# Tuning an antibody Fv against sex-regulated protein janus-B

The target is the metazoan sex-regulated protein janus-B: MASLSTIKDVDIDPSGVFKYILIEATDKATRESKMIVRGYGKCPYHADILDSVKEKETKDSKFKCVGGGRINHDNDNKKILVYGYSVGYGKADHQITVDILKKDYPEYKIEFSDEGY

The starting antibody Fv is: VH: EVQLQESGPSLVKPSQTLSLTCSVTGDSVDSELWSWIRKFPGNKLEYMGYINQVGTTEYHPSLKSRISITRDTSKNQHYLQLSSVTTEDTATYYCANQDFEYWGEGTLVTVSA VL: DIVLTQSPATLSVTPGDSVSLSCRASQSIENDVHWYQQKSHESPRLLIKYASYRASGIPSRFSGSGSGTDFTLSINSVETEDFGMYFCQQIYNMPLTFGGGTKLEIK

This is the structural model for those sequences.
């Protein structure tokens, strides 16, 4: 019923430091896929984020977490830092996350760090 | 219930490659992140690295040049290889699941000439 | 690397005593601390996850508290089966690290 185009590429909190996951969303009928970014301060664990996505999104797609980390969303200064990892899902390829975020936040300075903090 | 069991040689010579297998039952090897941890003489624990649900690995920086973690979904196993071992690699080696709730029994590997 | 410092190194107690074990991180790690018990010749046993949540099957006499840099494992009324090594682990960032351990021994 719903296609991948009905699934937002980015849904993250408007500010703050929070956990995030990189998700491969796959349309069950067409087998097409895309990467999406989700992160919420209300989710204490990376697994909670994935559970929330599976609950809220269409059942016509599959959602597989391919890694996680943290986002520092400094909306006052138009900056986003993507970093860290998930103990349950491992480190996301943060370059992919940055590339996706740049499309939704074209005026931001968006960077990633693989050094851990 | 998930069960993990390490297997492999208990004695390895210096400069050789240490190869261990973690056999998984009660879960699919591609449904969780799997970790390797070792315990040195003197009760020091070191996290060695992981392989995640999609085959992505991350290793302790001090081991990165000589460690490899792989998996075989058809056998439901994951593997540790550590090349160029020295006597300082003598340790008990454990595999564990993603939330560290399940650990293998551990296997002592001695590196000695 | 994030350093975890456990104290004391050894704690000698009589069964029935209540004790607290300390783990201090070299930087804030939020609540990303696990606690383990390890007896001789056994694998580590997860006791407390995320600073304060008991793992499945862990007796209620074990509890955890703290956030940021200072974390505590408490054992209310130590039983003879509780003697052994206790480790904290940070799961905040790679490389994951463990504390040096606290040995809980009979007085």
């Amino acid at each position: 019923m719903a296609s991948l185009s009905t699934i937002k590429d980015v849904d993250i909190d408007p500010s703050g430091v929070f956990k995030y996951i990189l998700i491969e969303a796959t349309d069950k009928a067409t087998r097409e896929s895309k990467m999406i970014v989700r992160g919420y301060g209300k989710c204490p664990y990376h697994a909670d984020i994935l559970d929330s996505v599976k609950e809220k999104e269409t059942k016509d797609s599959k959602f597989k977490c391919v890694g996680g980390g943290r986002i520092n969303h400094d909306n006052d200064n138009k900056k986003i830092l993507v970093y860290g990892y998930s103990v349950g899902y491992g480190k996301a390829d943060h370059q992919i996350t940055v590339d996706i975020l740049k499309k939704d936040y074209p005026e931001y300075k968006i960077e990633f760090s693989d050094e851990g903090y | 219930e998930v069960q993990l069991q390490e297997s492999g040689p208990s004695l390895v010579k210096p400069s050789q490659t240490l190869s261990l297998t973690c056999s998984v039952t009660g879960d699919s090897v591609d449904s969780e992140l799997w970790s390797w941890i070792r315990k040195f003489p003197g009760n020091k624990l070191e996290y060695m690295g992981y392989i995640n649900q999609v085959g992505t690995t991350e290793y302790h920086p001090s081991l990165k040049s000589r460690i490899s973690i792989t998996r075989d979904t058809s056998k439901n196993q994951h593997y540790l290889q550590l090349s160029s071992v020295t006597t300082e690699d003598t340790a008990t080696y454990y595999c564990a699941n993603q939330d560290f709730e399940y650990w293998g029994e551990g296997t002592l590997v001695t590196v000695s000439a | 690397d994030i350093v975890l410092t456990q104290s004391p190194a050894t704690l000698s107690v009589t069964p029935g005593d209540s004790v607290s074990l300390s783990c201090r991180a070299s930087q804030s790690i939020e609540n990303d601390v696990h606690w383990y018990q390890q007896k001789s010749h056994e694998s580590p046993r997860l006791l407390i996850k995320y600073a304060s949540y008991r793992a499945s099957g862990i007796p209620s006499r074990f509890s955890g508290s703290g956030s940021g840099t200072d974390f505590t494992l408490s054992i209310n009324s130590v039983e003879t089966e509780d003697f052994g090594m206790y480790f904290c682990q940070q799961i905040y960032n790679m490389p994951l690290t463990f504390g040096g351990g606290t040995k809980l021994e009979i007085k």

Heavy and light chain residues carry the prefixes H: and L:, and unprefixed residues belong to the target. Numbering runs sequentially along each chain rather than following an antibody scheme. All structures and binding effects here come from computer models, with nothing measured.

The site centers on the target loop from Gly84 to Lys91. Around it lie strand residues including Lys19, Lys64, Val66, Arg70 and Tyr83, plus Tyr45 and the C-terminal Tyr117. At the start, CDR-H2 hydrogen bonds to the loop's backbone, while H:Leu33 covers Gly88 and Tyr89. CDR-H3 meets Val87 and Gly88, and CDR-L3 lies along Tyr85 and Val87. Acidic residues in CDR-L1 pair with Lys19 and Arg70, and CDR-L2 reaches Tyr45.

Each candidate is built on the best design so far, the incumbent, and judged against it.

## 1. H:Thr56Asn/L:Tyr53Lys

This pair is predicted to boost binding. In CDR-L2, L:Tyr53 only grazes Tyr45, whereas the lysine lies against it and makes a hydrogen bond, as a flexible chain with a polar tip can. In CDR-H2, position 56 trades a glancing contact with Lys91 for one with Val66. The lysine makes the more visible change, but the credit cannot be split. Both mutations enter the incumbent.

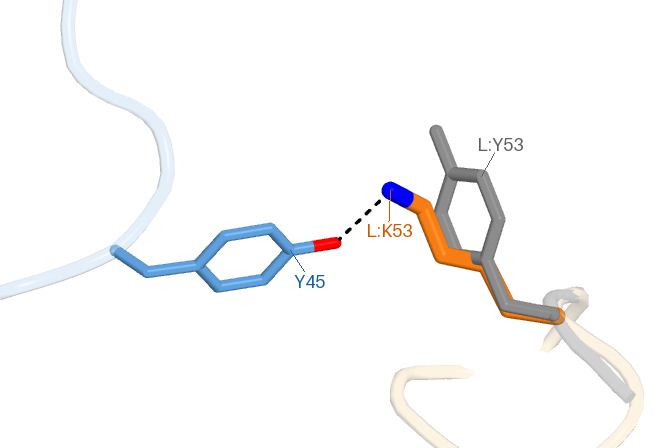
L:Tyr53Lys is shown beside Tyr45, with the old side chain gray, the new one orange and the target residue blue. Dashes in these pictures mark polar contacts in a single prediction; the discussion ignores those that don't recur across predictions.

## 2. H:Phe100Arg/L:Asp32Trp

Predicted binding diminishes sharply, and the candidate is discarded. In the incumbent, H:Phe100 of CDR-H3 rests against Val87, and L:Asp32 of CDR-L1 forms a salt bridge with Arg70. The mutant cannot be placed reliably on the target, so its contacts are unknown. Putting a charge beside a hydrophobic valine could be costly, as could replacing a small acid with a bulky ring near basic residues.

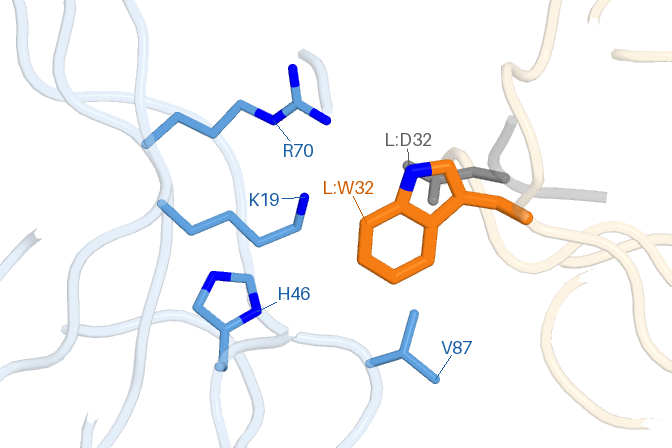
L:Asp32Trp is shown with target Lys19, His46, Arg70 and Val87.

## 3. H:Gln98Ala/L:Met94Leu

Together these mutations are expected to boost binding, and both are kept. Alanine at H:98 in CDR-H3 gives up glutamine's packing against Gly88 and just brushes Val87 and Gly88. Leucine at L:94 in CDR-L3 keeps methionine's contact with Tyr85. Elsewhere, H:Glu58 gains a salt bridge to Lys91. A smaller residue at H:98 and a less flexible one at L:94 may help the target loop settle, though neither is tested alone.

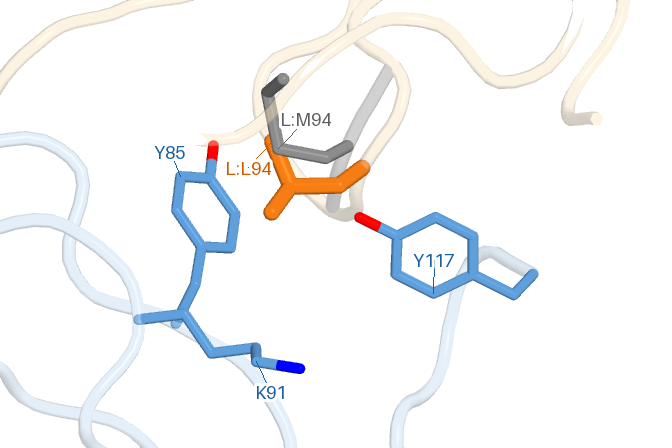
L:Met94Leu is drawn with Tyr85, Lys91 and Tyr117 of the target.

## 4. L:Asn31Arg/L:Lys53Tyr

This candidate is predicted to leave binding about the same, so the incumbent stands. Neither asparagine nor arginine at L:31 in CDR-L1 engages the target consistently. Restoring tyrosine at L:53 removes the hydrogen bond to Tyr45 at no evident cost. Unless the arginine compensates indirectly, that bond matters less than candidate 1 might suggest.

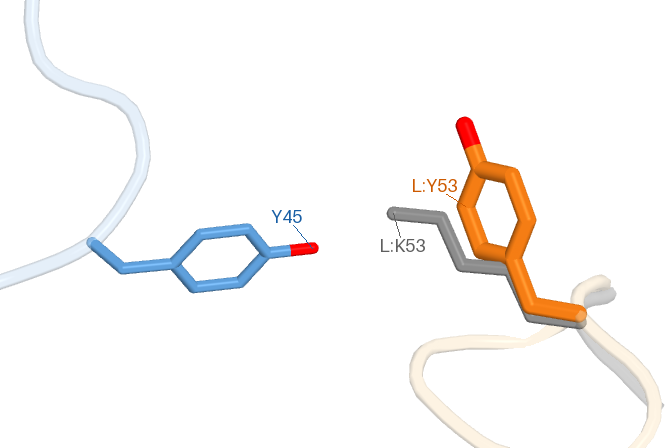
L:Lys53Tyr appears next to target Tyr45.

## 5. H:Tyr50Phe/L:Leu94Tyr

The pair is predicted to diminish binding greatly and is rejected. Phenylalanine at H:50 in CDR-H2 still covers Gly90, but it lacks the hydroxyl and loses the hydrogen bond to the Lys91 backbone. Tyrosine at L:94 retains contact with Tyr85, while H:Glu58 loses both its packing and its salt bridge with Lys91. The missing hydroxyl is a plausible cause, although the larger ring at L:94 could also crowd this end of the loop.

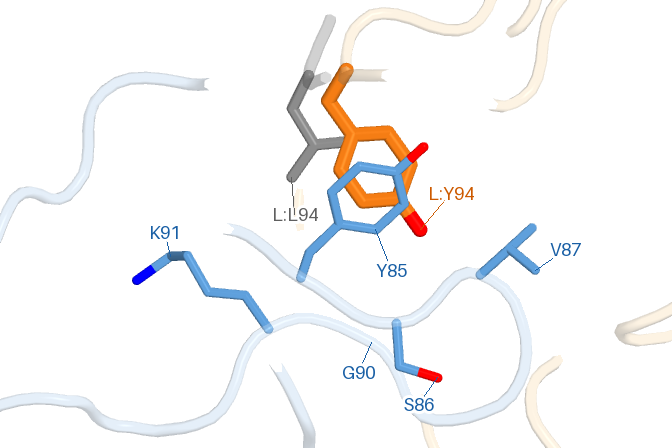
L:Leu94Tyr is shown alongside target Tyr85, Ser86, Val87, Gly90 and Lys91.

## 6. H:Tyr59Asp

Modelled binding hardly changes, and the mutation is not adopted. Neither side chain at this CDR-H2 position makes lasting contact with the target, which probably explains why such a drastic chemical swap goes unnoticed.

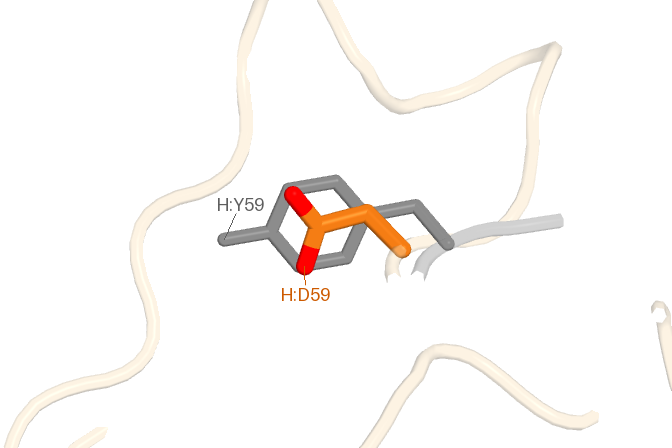
H:Tyr59Asp is shown with no target residue near enough to draw.

## 7. L:Ile29Val/L:Glu30Gly

These CDR-L1 mutations have little effect on predicted binding, and the incumbent stays. Position L:29 is out of contact before and after. Glycine at L:30 removes a salt bridge to Arg70, and packing is also lost between L:Tyr50 and Tyr45 and between L:Ile91 and Val87. The contacts do not explain this tolerance well, though L:Asp32 remains available to pair with Arg70.

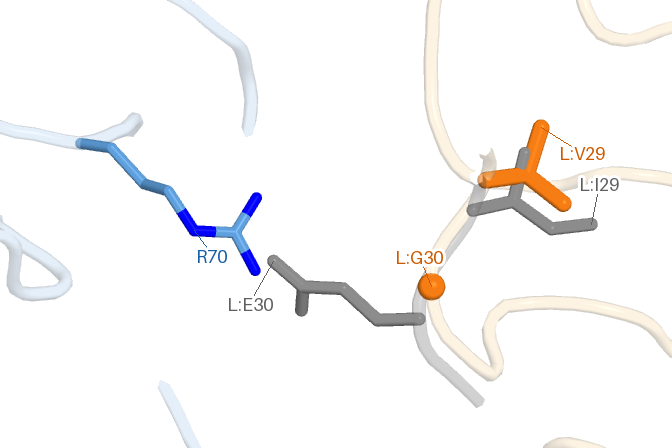
L:Ile29Val/L:Glu30Gly is drawn with target Arg70.

## 8. L:Tyr50Met/L:Lys53Leu

This CDR-L2 pair is expected to diminish binding and is dropped. L:Tyr50 lies against Tyr45, but methionine fails to hold that contact. Leucine at L:53 cannot make lysine's hydrogen bond and only skims the ring. Candidates 4 and 7 each tolerate losing one of these interactions, so the cost may come from losing both, or from a role for L:Tyr50 in supporting neighboring loops.

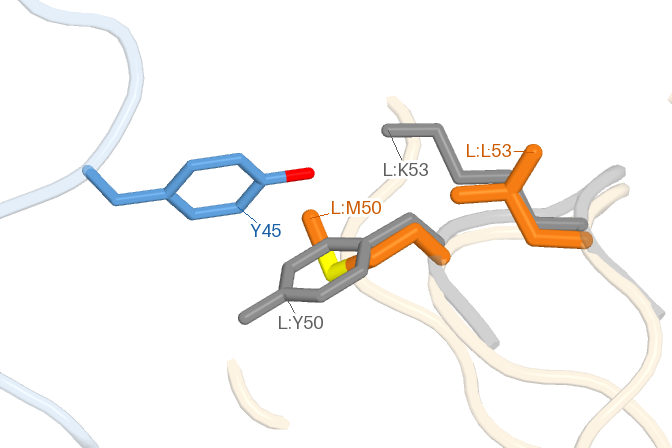
L:Tyr50Met/L:Lys53Leu is shown facing target Tyr45.

## 9. H:Glu58Val/L:Ile91Leu

No appreciable change in binding is predicted, so neither mutation is kept. Leucine at L:91 in CDR-L3 preserves both the packing against Val87 and the backbone hydrogen bond to Tyr85. Valine at H:58 in CDR-H2 gives up glutamate's packing and salt bridge with Lys91. That bridge seems dispensable, perhaps because water competes for exposed charges, which makes it a weak explanation for candidates 3 and 5.

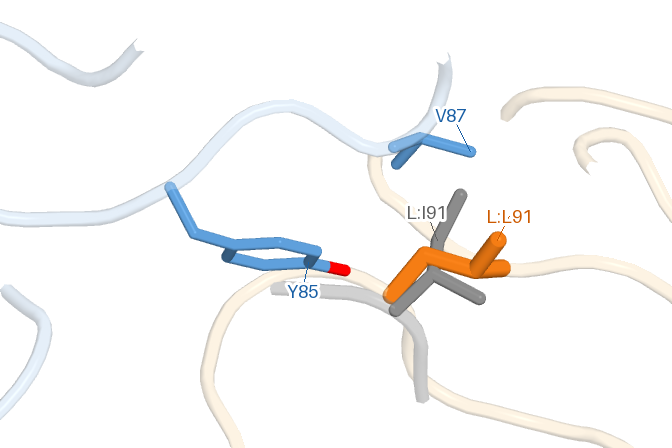
L:Ile91Leu appears with target Tyr85 and Val87.

## 10. H:Leu33Ile/L:Tyr50Val

A large drop in binding is predicted, leaving the incumbent in place. Isoleucine at H:33 in CDR-H1 meets Gly88 and Tyr89 just as leucine does, while valine at L:50 no longer reaches Tyr45. This is another loss involving the removal of L:Tyr50, but the contacts alone do not account for its size. Isoleucine branches closer to the backbone and may also fit the loop less well.

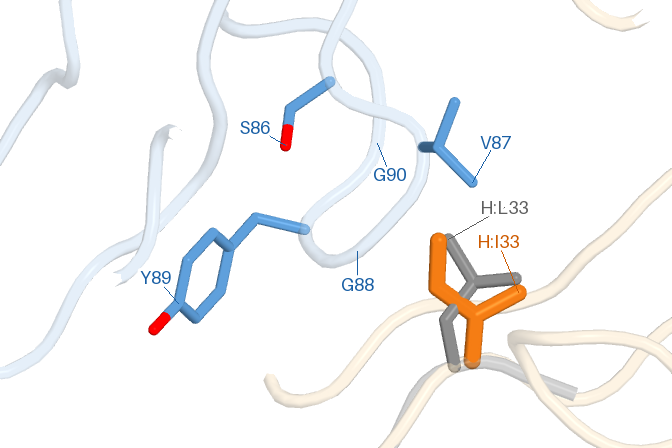
H:Leu33Ile is shown against the target stretch from Ser86 to Gly90.

## 11. L:Leu96Pro

On its own, this CDR-L3 mutation is predicted to boost binding, and it joins the incumbent. Leucine presses against Tyr85, whereas proline makes only light contact with Tyr85 and Tyr117. The gains are next door: L:Leu94 now also meets Lys91 and Tyr117, and L:Pro95 settles against Tyr117.

Proline restricts the backbone, so it probably reshapes CDR-L3 to present those neighbors to the target's C-terminus. That apparently outweighs losing the salt bridge from H:Glu58 to Lys91 and the backbone hydrogen bond from L:Ile91 to Tyr85.

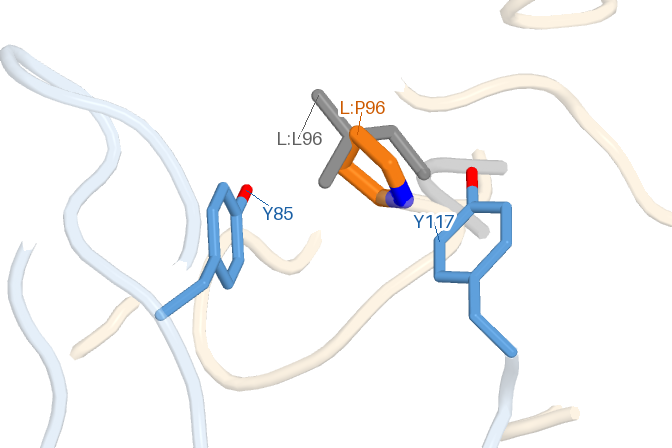
L:Leu96Pro is drawn with target Tyr85 and Tyr117.

## 12. L:Ile91Val

Binding is predicted to hold steady, and isoleucine stays. Valine keeps the contact with Val87 and recovers the backbone hydrogen bond to Tyr85, with no net benefit. Taken with candidate 9, this suggests that several branched aliphatic residues serve about equally well here.

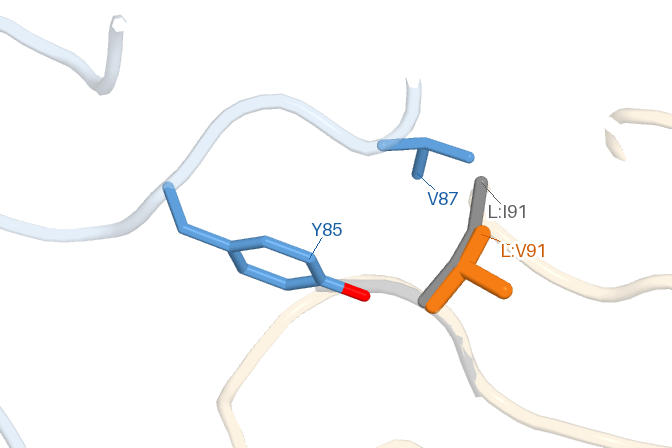
L:Ile91Val is shown near target Tyr85 and Val87.

## 13. H:Asn52Ile/H:Tyr59Thr

These CDR-H2 mutations are predicted to diminish binding and are set aside. H:Asn52 hydrogen bonds to the Tyr89 backbone, while isoleucine has no polar group to offer and merely grazes Tyr89 and Gly90. H:Leu33 and H:Gln53 also lose their packing against Tyr89. Threonine at H:59 gives up only a faint contact with Tyr117, so position 52 is the likelier cause.

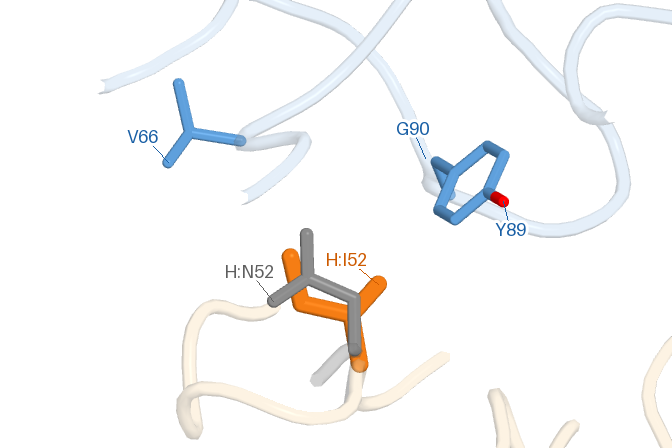
H:Asn52Ile appears with target Val66, Tyr89 and Gly90.

## 14. H:Asn52Phe/L:Lys53His

Here predicted binding diminishes steeply, and the incumbent is retained. Phenylalanine at H:52 contacts Val66 and Tyr89 but forfeits the backbone hydrogen bond. H:Gln53 loses its bond to the Gly88 backbone and its packing with Tyr89, and H:Val54 comes away from Lys64. At L:53, lysine by now only brushes Tyr45, as does histidine. The likely explanation is that the bulky ring displaces CDR-H2, costing more than its own packing returns.

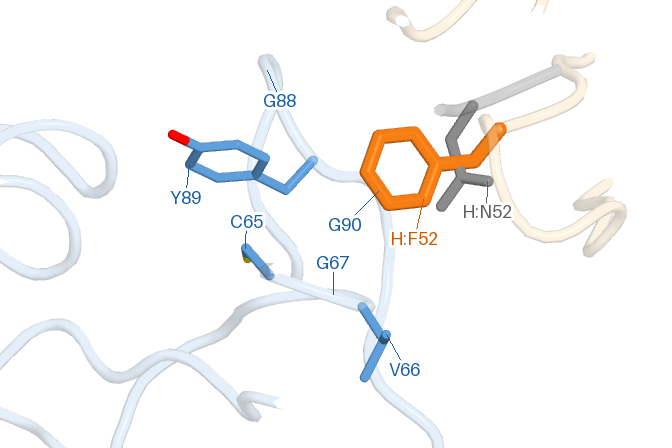
H:Asn52Phe is shown among target Cys65, Val66, Gly67, Gly88, Tyr89 and Gly90.

## 15. H:Tyr50Val/H:Tyr59Gly

This pair is expected to diminish binding severely and is not carried forward. Valine at H:50 loses both the Gly90 packing and the hydrogen bond to the Lys91 backbone, and glycine at H:59 loses the faint Tyr117 contact. H:Asn52 releases the Tyr89 backbone, while H:Leu33 and H:Gln53 release Gly88.

New contacts do not make up for this: H:Gln53 bonds to the Tyr89 backbone, L:Asp32 pairs with Lys19, and L:Lys53 leans on Tyr45. Together with candidate 5, the result points to H:Tyr50 as an anchor, though glycine may also loosen CDR-H2.

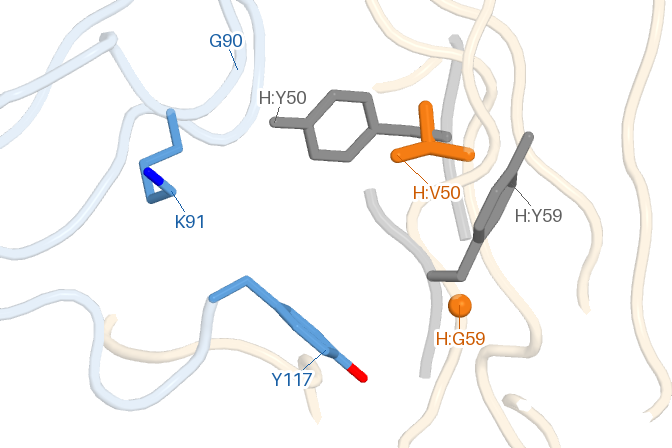
H:Tyr50Val/H:Tyr59Gly is drawn with target Gly90, Lys91 and Tyr117.

## The resulting design

The best design is candidate 11, which carries H:Thr56Asn/H:Gln98Ala/L:Tyr53Lys/L:Met94Leu/L:Leu96Pro. It is predicted to bind far better than the starting Fv, and its interface is modelled with confidence.

Its sequences are: VH: EVQLQESGPSLVKPSQTLSLTCSVTGDSVDSELWSWIRKFPGNKLEYMGYINQVGNTEYHPSLKSRISITRDTSKNQHYLQLSSVTTEDTATYYCANADFEYWGEGTLVTVSA VL: DIVLTQSPATLSVTPGDSVSLSCRASQSIENDVHWYQQKSHESPRLLIKYASKRASGIPSRFSGSGSGTDFTLSINSVETEDFGMYFCQQIYNLPPTFGGGTKLEIK

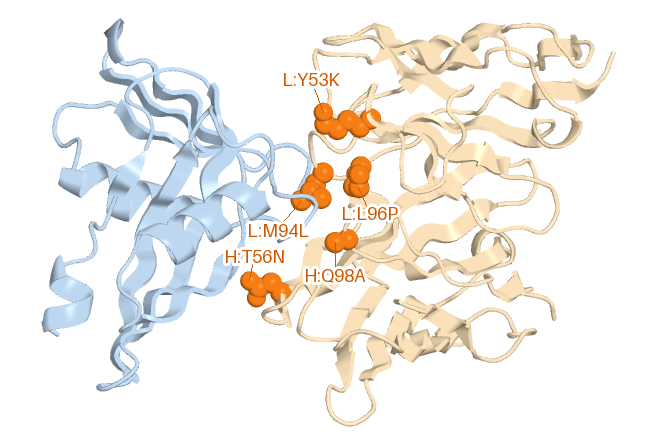
The whole final complex shows the target in pale blue, the binder in pale orange and the side chains that differ from the start as orange spheres.

## What janus-B wants from a binder

The predictions favor a close, polar grip on the backbone from Gly88 to Lys91. That means a tyrosine at H:50, with its ring over Gly90 and its hydroxyl bonded to the Lys91 backbone, and a compact asparagine at H:52, supported by H:Gln53 and H:Leu33.

Around Tyr85 and Tyr117, the models prefer leucine at L:94 followed by prolines at L:95 and L:96, and L:Leu96Pro is the only gain traced to a single mutation. Val87 is met by hydrophobic H:Phe100 and a branched aliphatic residue at L:91. Keeping an acid at L:32 for Arg70 and a tyrosine at L:50 for Tyr45 also looks favorable, while L:30, L:31, H:58 and H:59 appear more forgiving.

The predictions argue against removing the H:50 hydroxyl, placing hydrophobic bulk at H:52, or replacing L:Tyr50 with an aliphatic residue. They also disfavor combining a charge at H:100 with a large ring at L:32. These warnings all come from paired mutations, so the blame on any one residue remains an inference.